# Antibody variants against a STAS/SEC14 domain-containing protein

The target was a STAS/SEC14 domain-containing protein from Planococcaceae.

Target sequence: MLSIVPSKDVETIAIEFEGAVTHEDAMKVDKIIQDKYVDKGQFNIYAIISEEKGASFEGLEESMRMHTEAWDHFHKFAVISSNHGEEQLVEMKRLLPNIEVKYFTLDEMNDAWEWIQE

Starting antibody Fv, numbered sequentially along each chain: VH: EVQLVQSGAEVKKPGESLKISCKGSGYDFTSEVIGWVRQMPGKGLEWMGDILLSESKPTYSEKFKVQVTISADKSISTAYLQWSSLKASDTAMYYCARIYVSLDSPGYVLIQYWGQGTLVTVSS VL: DIVMTQTPLSLSVTPGQPASISCRSSQSLVNQNGAKQFHWYLQKPGQSPQLLIYKLSNRFSGVPDRFSGSGSGTDFTLKISRVEAEDVGVYYCSQIHNSPTTFGQGTKVEIK

Computed backbone of the complex, before any changes:
């Protein structure tokens, strides 16, 4: 399940989810991109993972393939997770090689906003 | 020295199953990504998919997603490519490859080292 | 999928002469992050492919300096300043800008 949550930045989509991002979940994000960010320059995603085991971004990656023109403006992906390591970063960089991806802990949520706004 | 050693050539009939292997050595395999590339006779290179060995989590090209299974056994530093029912059109050379994934931001991904290839021949 | 189109598909070169191979992508491979997910591979006769040039212009370890890569947007070029007998084989361009990775059709380089 994926929810759109308040963002500190008009150029950043803030989401919270647990488990796998479904087709319906990815469509929520894709609609925001189509409505707000096509022709508008870069956008970012700030994602809070409530339950990292079983978390998956395949639905998001699929949307990127289907809507490449809009998603080519995707710049920074901040991932906030209670547990992360080199394997998770390798997995994200493998799937999203063109995106600046960085993992943060729950204690580092403000650091993640500072990084996005650099 | 980084090495990728693939299982030997296979001669099969249509409808038979097959599992071929790719064993890596000479580096730390825990964050290893191994990909598979098909080369049909007289043709170019086709990406099939890859796997992050530590998570046993494969990613597939859409063309191959339902045709093959990619798996791994990290305890022996080995990735696998598997067919449940071979077709004559599966006749090809199959390469495994070490995928380098940069941790830079932004990063990059490339095929760094290649196995020797496994020739699979499927004929009546 | 991003289509990679190589020209020429075959090239016959006199030893010591230069060679140039073009590759065109169906969409730009340079995004706002400036990442260049474009690479060249060489498959010598009877061998596995090997990495030649990565990230557009960087020679992989052991690759002679007679090889150079360049390009931008959708148009990319591999140059060999002086072709030698050991340079014979099929050259492939590739992208990994979007999954899946795709390759050009290959350019076969031969010695006259």
């Amino acid at each position: 399940m994926l929810s759109i949550v308040p963002s500190k930045d008009v150029e950043t989509i803030a989401i919270e989810f647990e488990g796998a991002v479904t087709h319906e979940d990815a469509m929520k994000v894709d609609k925001i991109i189509q409505d707000k960010y096509v022709d508008k320059g870069q956008f970012n995603i700030y994602a809070i993972i409530s339950e990292e085991k079983g978390a998956s971004f395949e639905g998001l990656e699929e949307s990127m393939r289907m809507h490449t023109e809009a998603w080519d403006h995707f710049h920074k992906f901040a991932v906030i997770s209670s547990n992360h390591g080199e394997e998770q970063l390798v997995e994200m960089k493998r799937l999203l090689p063109n995106i600046e991806v960085k993992y943060f802990t729950l204690d580092e949520m403000n650091d993640a906003w500072e990084w996005i706004q650099e | 020295e980084v090495q990728l050693v693939q299982s030997g050539a296979e001669v099969k009939k249509p409808g038979e199953s097959l599992k071929i292997s790719c064993k890596g050595s000479g580096y730390d395999f825990t964050s290893e990504v191994i990909g598979w590339v098909r080369q049909m006779p007289g043709k170019g290179l086709e990406w099939m998919g890859d796997i992050l060995l530590s998570e046993s989590k494969p990613t597939y090209s859409e063309k191959f997603k339902v045709q093959v299974t990619i798996s791994a056994d990290k305890s022996i530093s080995t990735a696998y490519l598997q067919w449940s029912s071979l077709k004559a059109s599966d006749t090809a050379m199959y390469y495994c490859a070490r995928i380098y994934v940069s941790l830079d931001s932004p990063g990059y991904v490339l095929i760094q080292y290649w196995g020797q290839g496994t020739l699979v021949t499927v004929s009546s | 999928d991003i289509v990679m189109t190589q020209t020429p598909l075959s090239l016959s070169v006199t030893p010591g002469q230069p060679a140039s191979i073009s590759c065109r992508s169906s969409q730009s491979l340079v995004n706002q992050n400036g990442a260049k997910q474009f690479h060249w591979y060489l498959q010598k006769p009877g061998q596995s492919p090997q990495l030649l040039i990565y990230k557009l212009s960087n020679r992989f370890s052991g690759v002679p300096d007679r090889f150079s890569g360049s390009g931008s947007g959708t148009d990319f070029t591999l140059k060999i300043s002086r072709v030698e007998a050991e340079d014979v084989g099929v050259y492939y361009c590739s992208q990994i800008h979007n999954s899946p990775t795709t390759f050009g059709q290959g350019t076969k380089v031969e010695i006259k």

Binding was never measured; all structures and effects described here are computed predictions.

## The light chain at target Asp72 and Asn98

Light-chain Asn98Trp, in CDR-L3, gave a better predicted binder and became the reference for subsequent designs. The asparagine had only grazed target Thr68 and Asn98, whereas tryptophan lay against target Met64, Thr68, Trp71 and Asp72 and hydrogen-bonded to Asp72. Its large ring probably covered a helical surface beyond the shorter residue's reach.

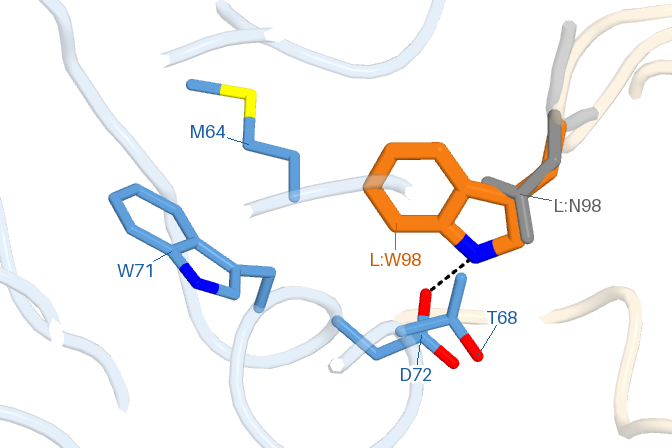
Light-chain Asn98Trp, with the old side chain gray, the new one orange, and target Met64, Thr68, Trp71 and Asp72 blue. Each close-up shows one of several predicted models, with close polar atoms joined by dashes; the discussion ignores those that don't recur across predictions.

Light-chain Asn31Phe, in CDR-L1, was disfavored by the calculation and set aside. Phenylalanine kept the contact with target Asp72 and added target Asn98, but light-chain Trp98 no longer rested against Asp72. The two aromatic residues may have competed for space.

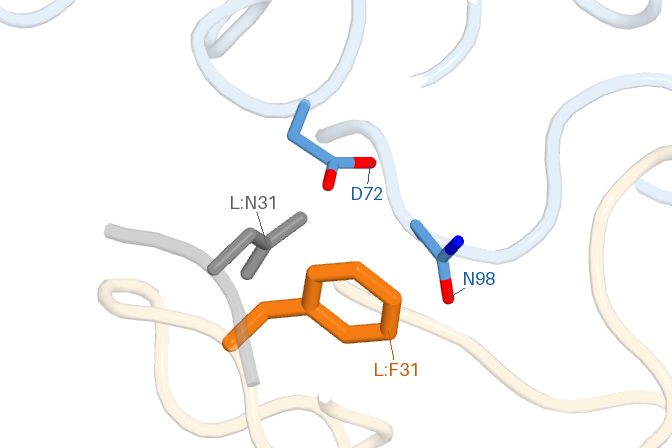
Light-chain Asn31Phe beside target Asp72 and Asn98.

With light-chain His97Thr, in CDR-L3, computed binding went down, and histidine was retained. It had hydrogen-bonded to target Asp72 and Asn98, while threonine scarcely reached Asn98. Light-chain Trp98 also lost contact with target Met64 and Thr68. A new salt bridge from heavy-chain Lys57 to target Glu61 apparently did not compensate.

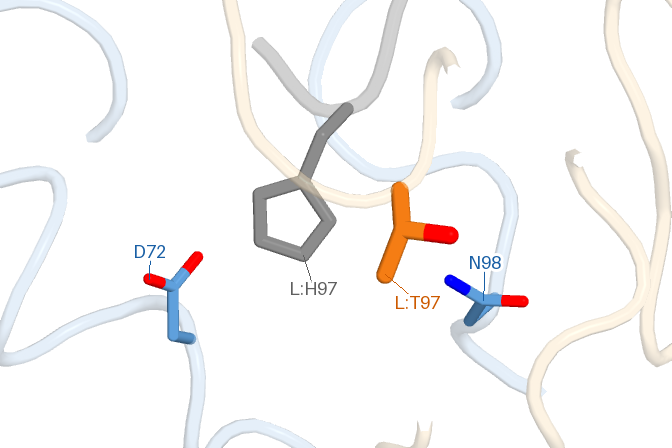
Light-chain His97Thr with target Asp72 and Asn98.

## The heavy-chain loops CDR-H2 and CDR-H3

Heavy-chain Asp50Ile, in CDR-H2, was predicted to be severely damaging and was discarded. Aspartate had formed a salt bridge with target Arg94, and the variant could not be placed reliably on the target. Depriving the arginine of its charge partner was the likely cause.

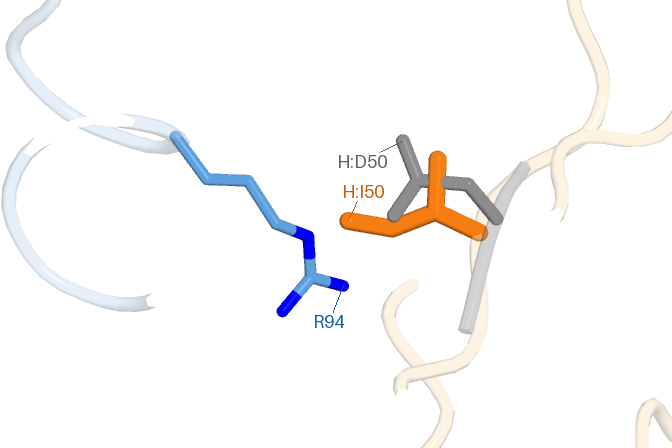
Heavy-chain Asp50Ile, laid onto the earlier design's pose, with target Arg94.

Heavy-chain Pro106Trp, in CDR-H3, made a far poorer predicted binder and was also dropped. Proline had rested against target Glu100; with tryptophan, the binding geometry became uncertain. The bulky ring may not have fitted, or the loop may have depended on proline's rigidity.

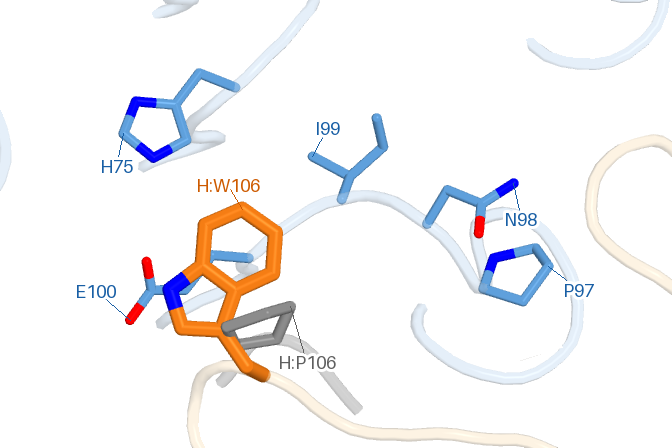
Heavy-chain Pro106Trp near target His75, Pro97, Asn98, Ile99 and Glu100.

Heavy-chain Glu55Tyr, in CDR-H2, left computed binding about level, so the reference stood. Tyrosine removed a negative charge close to target Glu87 and leaned on target Glu91, while heavy-chain Lys57 gained a salt bridge to target Glu58. These seemingly helpful changes did not explain the neutral result.

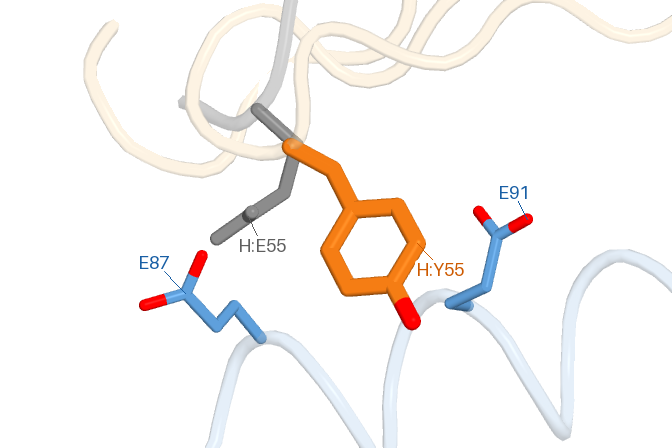
Heavy-chain Glu55Tyr with target Glu87 and Glu91.

The calculation disfavored heavy-chain Leu52His, in the same loop, and leucine stayed. Contact shifted from target Glu91 to Glu87 and Val90, and light-chain Trp98 lost its packing against target Asp72. A polar, rigid ring may have suited this helix face less well than an aliphatic side chain.

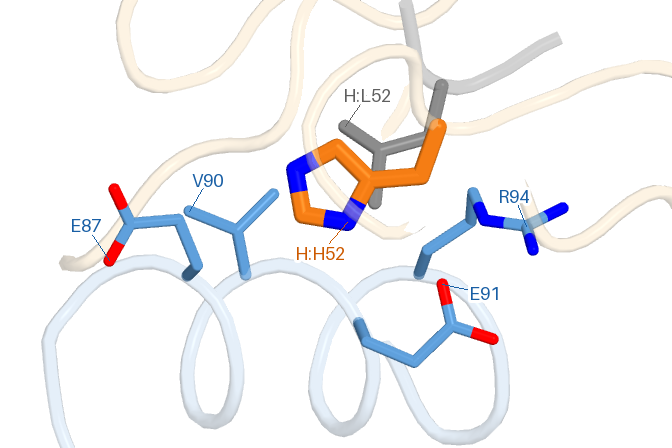
Heavy-chain Leu52His beside target Glu87, Val90, Glu91 and Arg94.

Heavy-chain Val109Asp, in CDR-H3, sent computed binding sharply down and was rejected. Valine had made a nonpolar contact with target Pro97, and no dependable complex was obtained with aspartate. Burying a carboxylate against proline would presumably cost hydration without supplying a polar partner.

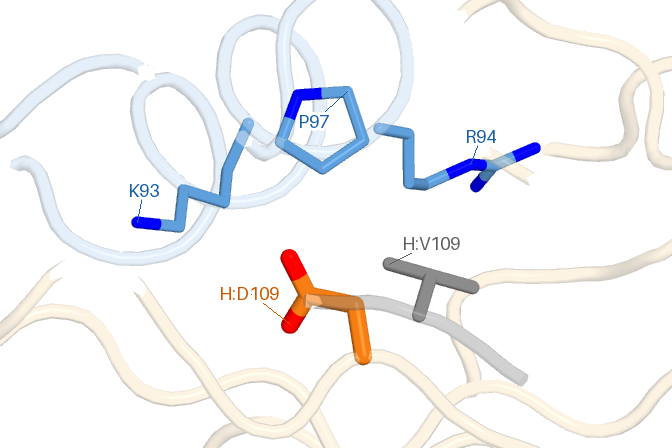
Heavy-chain Val109Asp near target Lys93, Arg94 and Pro97.

Heavy-chain Ile51Arg, in CDR-H2, was predicted to be advantageous and joined light-chain Trp98 in the reference. Both residues merely brushed target Arg94. Nearby, however, heavy-chain Leu52 gained contact with target Glu87, heavy-chain Lys57 paired with target Glu58, and heavy-chain Glu55 no longer sat close to the like-charged Glu87. The benefit thus appeared indirect, perhaps arising from a loop adjustment or from added positive charge near an acidic surface.

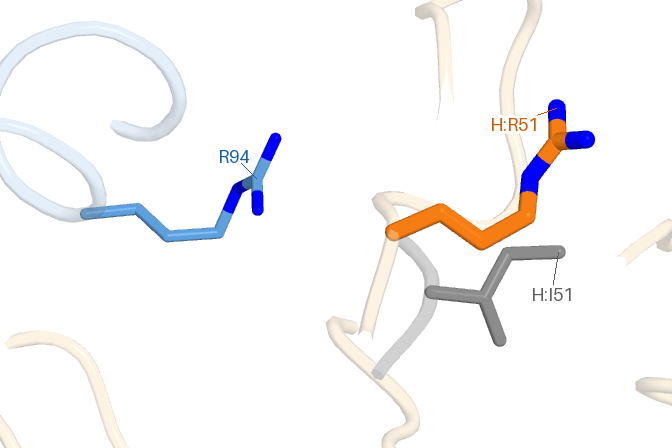
Heavy-chain Ile51Arg with target Arg94.

## The light-chain loops CDR-L1 and CDR-L3

Light-chain Gln37Asn, in CDR-L1, was predicted to be tolerated, without a gain that would change the reference. Both amides touched target Pro97, and the shorter one exchanged a hydrogen bond to target Asn98 for one to the Pro97 backbone. The trade was plausibly an even one.

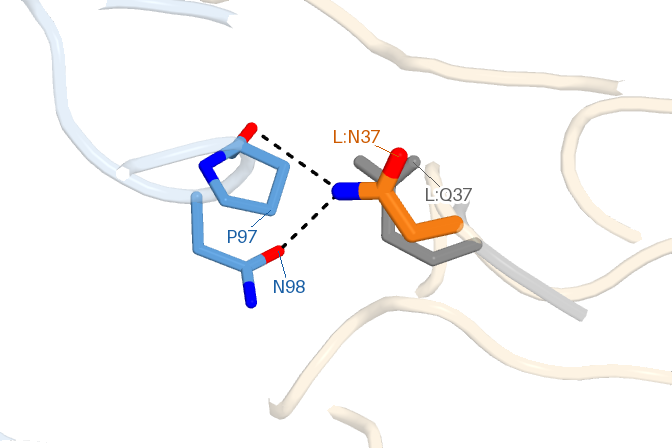
Light-chain Gln37Asn beside target Pro97 and Asn98.

Computed binding went up with light-chain Pro100Gly, in CDR-L3, and this mutation was carried forward. Neither residue made a lasting target contact. Elsewhere, light-chain Ile96 came against target Pro97, heavy-chain Asp50 gained a backbone hydrogen bond with target Arg94, and light-chain Gln27 switched its hydrogen bond from target Thr68 to Asp72. Light-chain His97 lost its hydrogen bonds to target Asn98. Glycine's flexibility may have let the loop settle into a better overall fit.

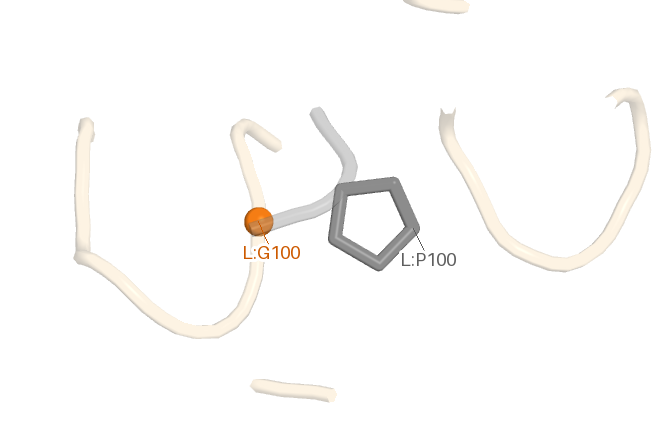
Light-chain Pro100Gly, with no target residue close enough to be drawn.

Light-chain Gln32Leu, in CDR-L1, made little difference to predicted binding and was not adopted. Glutamine had touched target Phe74 and His75 and hydrogen-bonded to the Phe74 backbone. Leucine instead lay against target Asp72, His73, Phe74 and Asn98, so broader packing may have offset the lost bond.

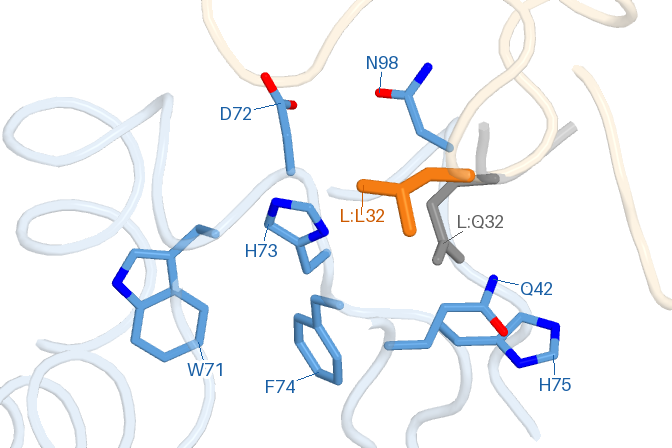
Light-chain Gln32Leu among target residues including Asp72, His73, Phe74, His75 and Asn98.

The calculation was similarly indifferent to light-chain Asn33Ser, and the reference was kept. Asparagine only skimmed target Asn98 and Glu100, and serine only Glu100, suggesting that this CDR-L1 side chain contributed little in the current reference.

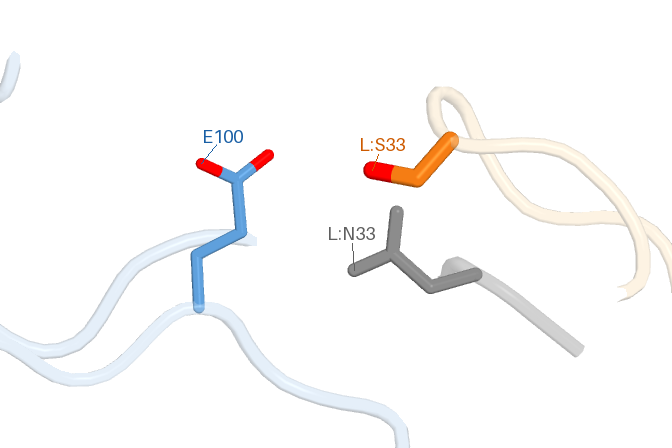
Light-chain Asn33Ser near target Glu100, with the old binder laid onto the new pose.

Light-chain Trp98Asn, which restored the starting residue, produced a poorer predicted binder, so tryptophan remained. By this stage it contacted target Met64, Thr68, Trp71, Asp72, Leu96, Asn98 and Ile99, whereas asparagine made only glancing contacts. Light-chain Gln27 and His97 also lost interactions, although light-chain Val30 and Asn33 gained others. The ring was therefore favored in both backgrounds, probably for the surface it covered.

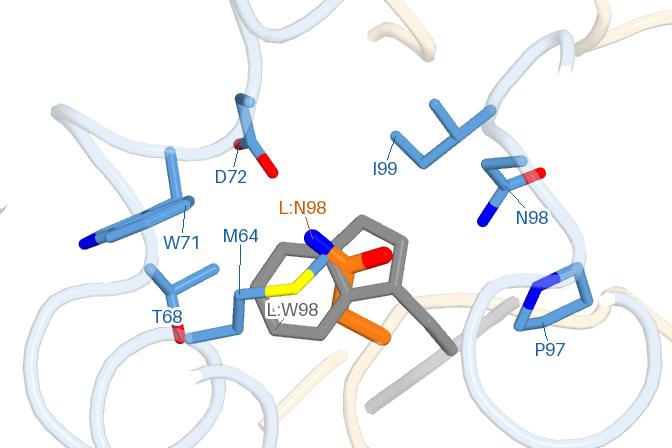
Light-chain Trp98Asn with target Met64, Thr68, Trp71, Asp72, Pro97, Asn98 and Ile99.

## The target segment from Val90 to Asn98

Heavy-chain Val101Gln, in CDR-H3, was predicted to be damaging and was not kept. Valine had sat against target Val90, Lys93 and Arg94. Glutamine retained the latter two and hydrogen-bonded to the Arg94 backbone, but both it and heavy-chain Leu103 lost target Val90, and light-chain Gln37 lost its packing on target Pro97. The added polar bond seemed a poor substitute for these nonpolar contacts.

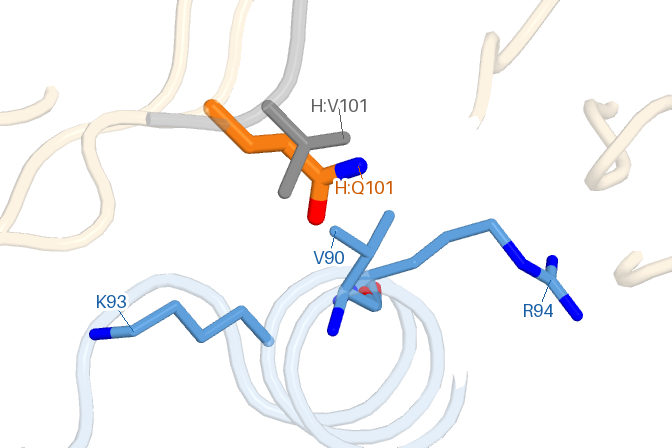
Heavy-chain Val101Gln beside target Val90, Lys93 and Arg94.

Light-chain Ile96Thr, in CDR-L3, left computed binding essentially unchanged, and isoleucine was retained. Threonine lost a backbone hydrogen bond with target Asn98 but still touched target Pro97. Either β-branched side chain appeared sufficient for that contact.

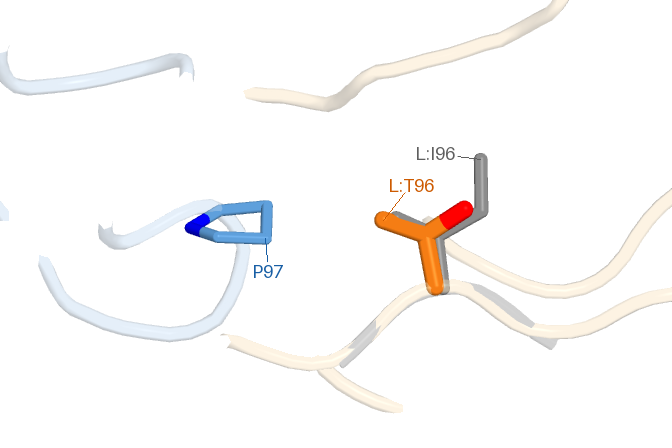
Light-chain Ile96Thr with target Pro97.

## The interface as a whole

The best design combined heavy-chain Ile51Arg with light-chain Asn98Trp/Pro100Gly. It was a far better predicted binder than the starting Fv, and its interface was modelled with confidence.

Final sequence: VH: EVQLVQSGAEVKKPGESLKISCKGSGYDFTSEVIGWVRQMPGKGLEWMGDRLLSESKPTYSEKFKVQVTISADKSISTAYLQWSSLKASDTAMYYCARIYVSLDSPGYVLIQYWGQGTLVTVSS VL: DIVMTQTPLSLSVTPGQPASISCRSSQSLVNQNGAKQFHWYLQKPGQSPQLLIYKLSNRFSGVPDRFSGSGSGTDFTLKISRVEAEDVGVYYCSQIHWSGTTFGQGTKVEIK

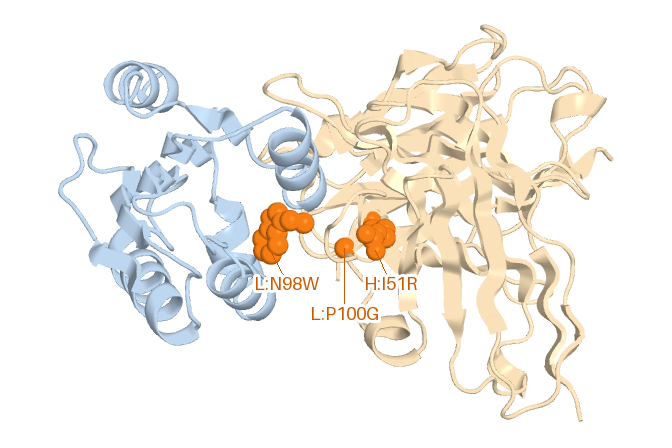
The final complex, with the target pale blue, the binder pale orange and the side chains that differ from the start as orange spheres.

In the heavy chain, the predictions favored an acidic Asp50 paired with target Arg94, together with compact nonpolar residues: Val101 at target Val90, Val109 at target Pro97, Pro106 at target Glu100, and leucine at position 52. In the light chain, they favored a large aromatic residue at position 98, covering the target surface from Met64 to Asp72, with histidine beside it at 97. Heavy-chain Arg51 and light-chain Gly100 were also preferred, probably for their effects on neighboring residues.

Heavy-chain position 55 and light-chain positions 32, 33, 37 and 96 each tolerated the one alternative tried. The predictions argued against removing the charge partner of target Arg94, placing polar or charged residues at the heavy chain's aliphatic contacts, shortening light-chain residues 97 or 98, and introducing bulky rings at heavy-chain 106 or light-chain 31.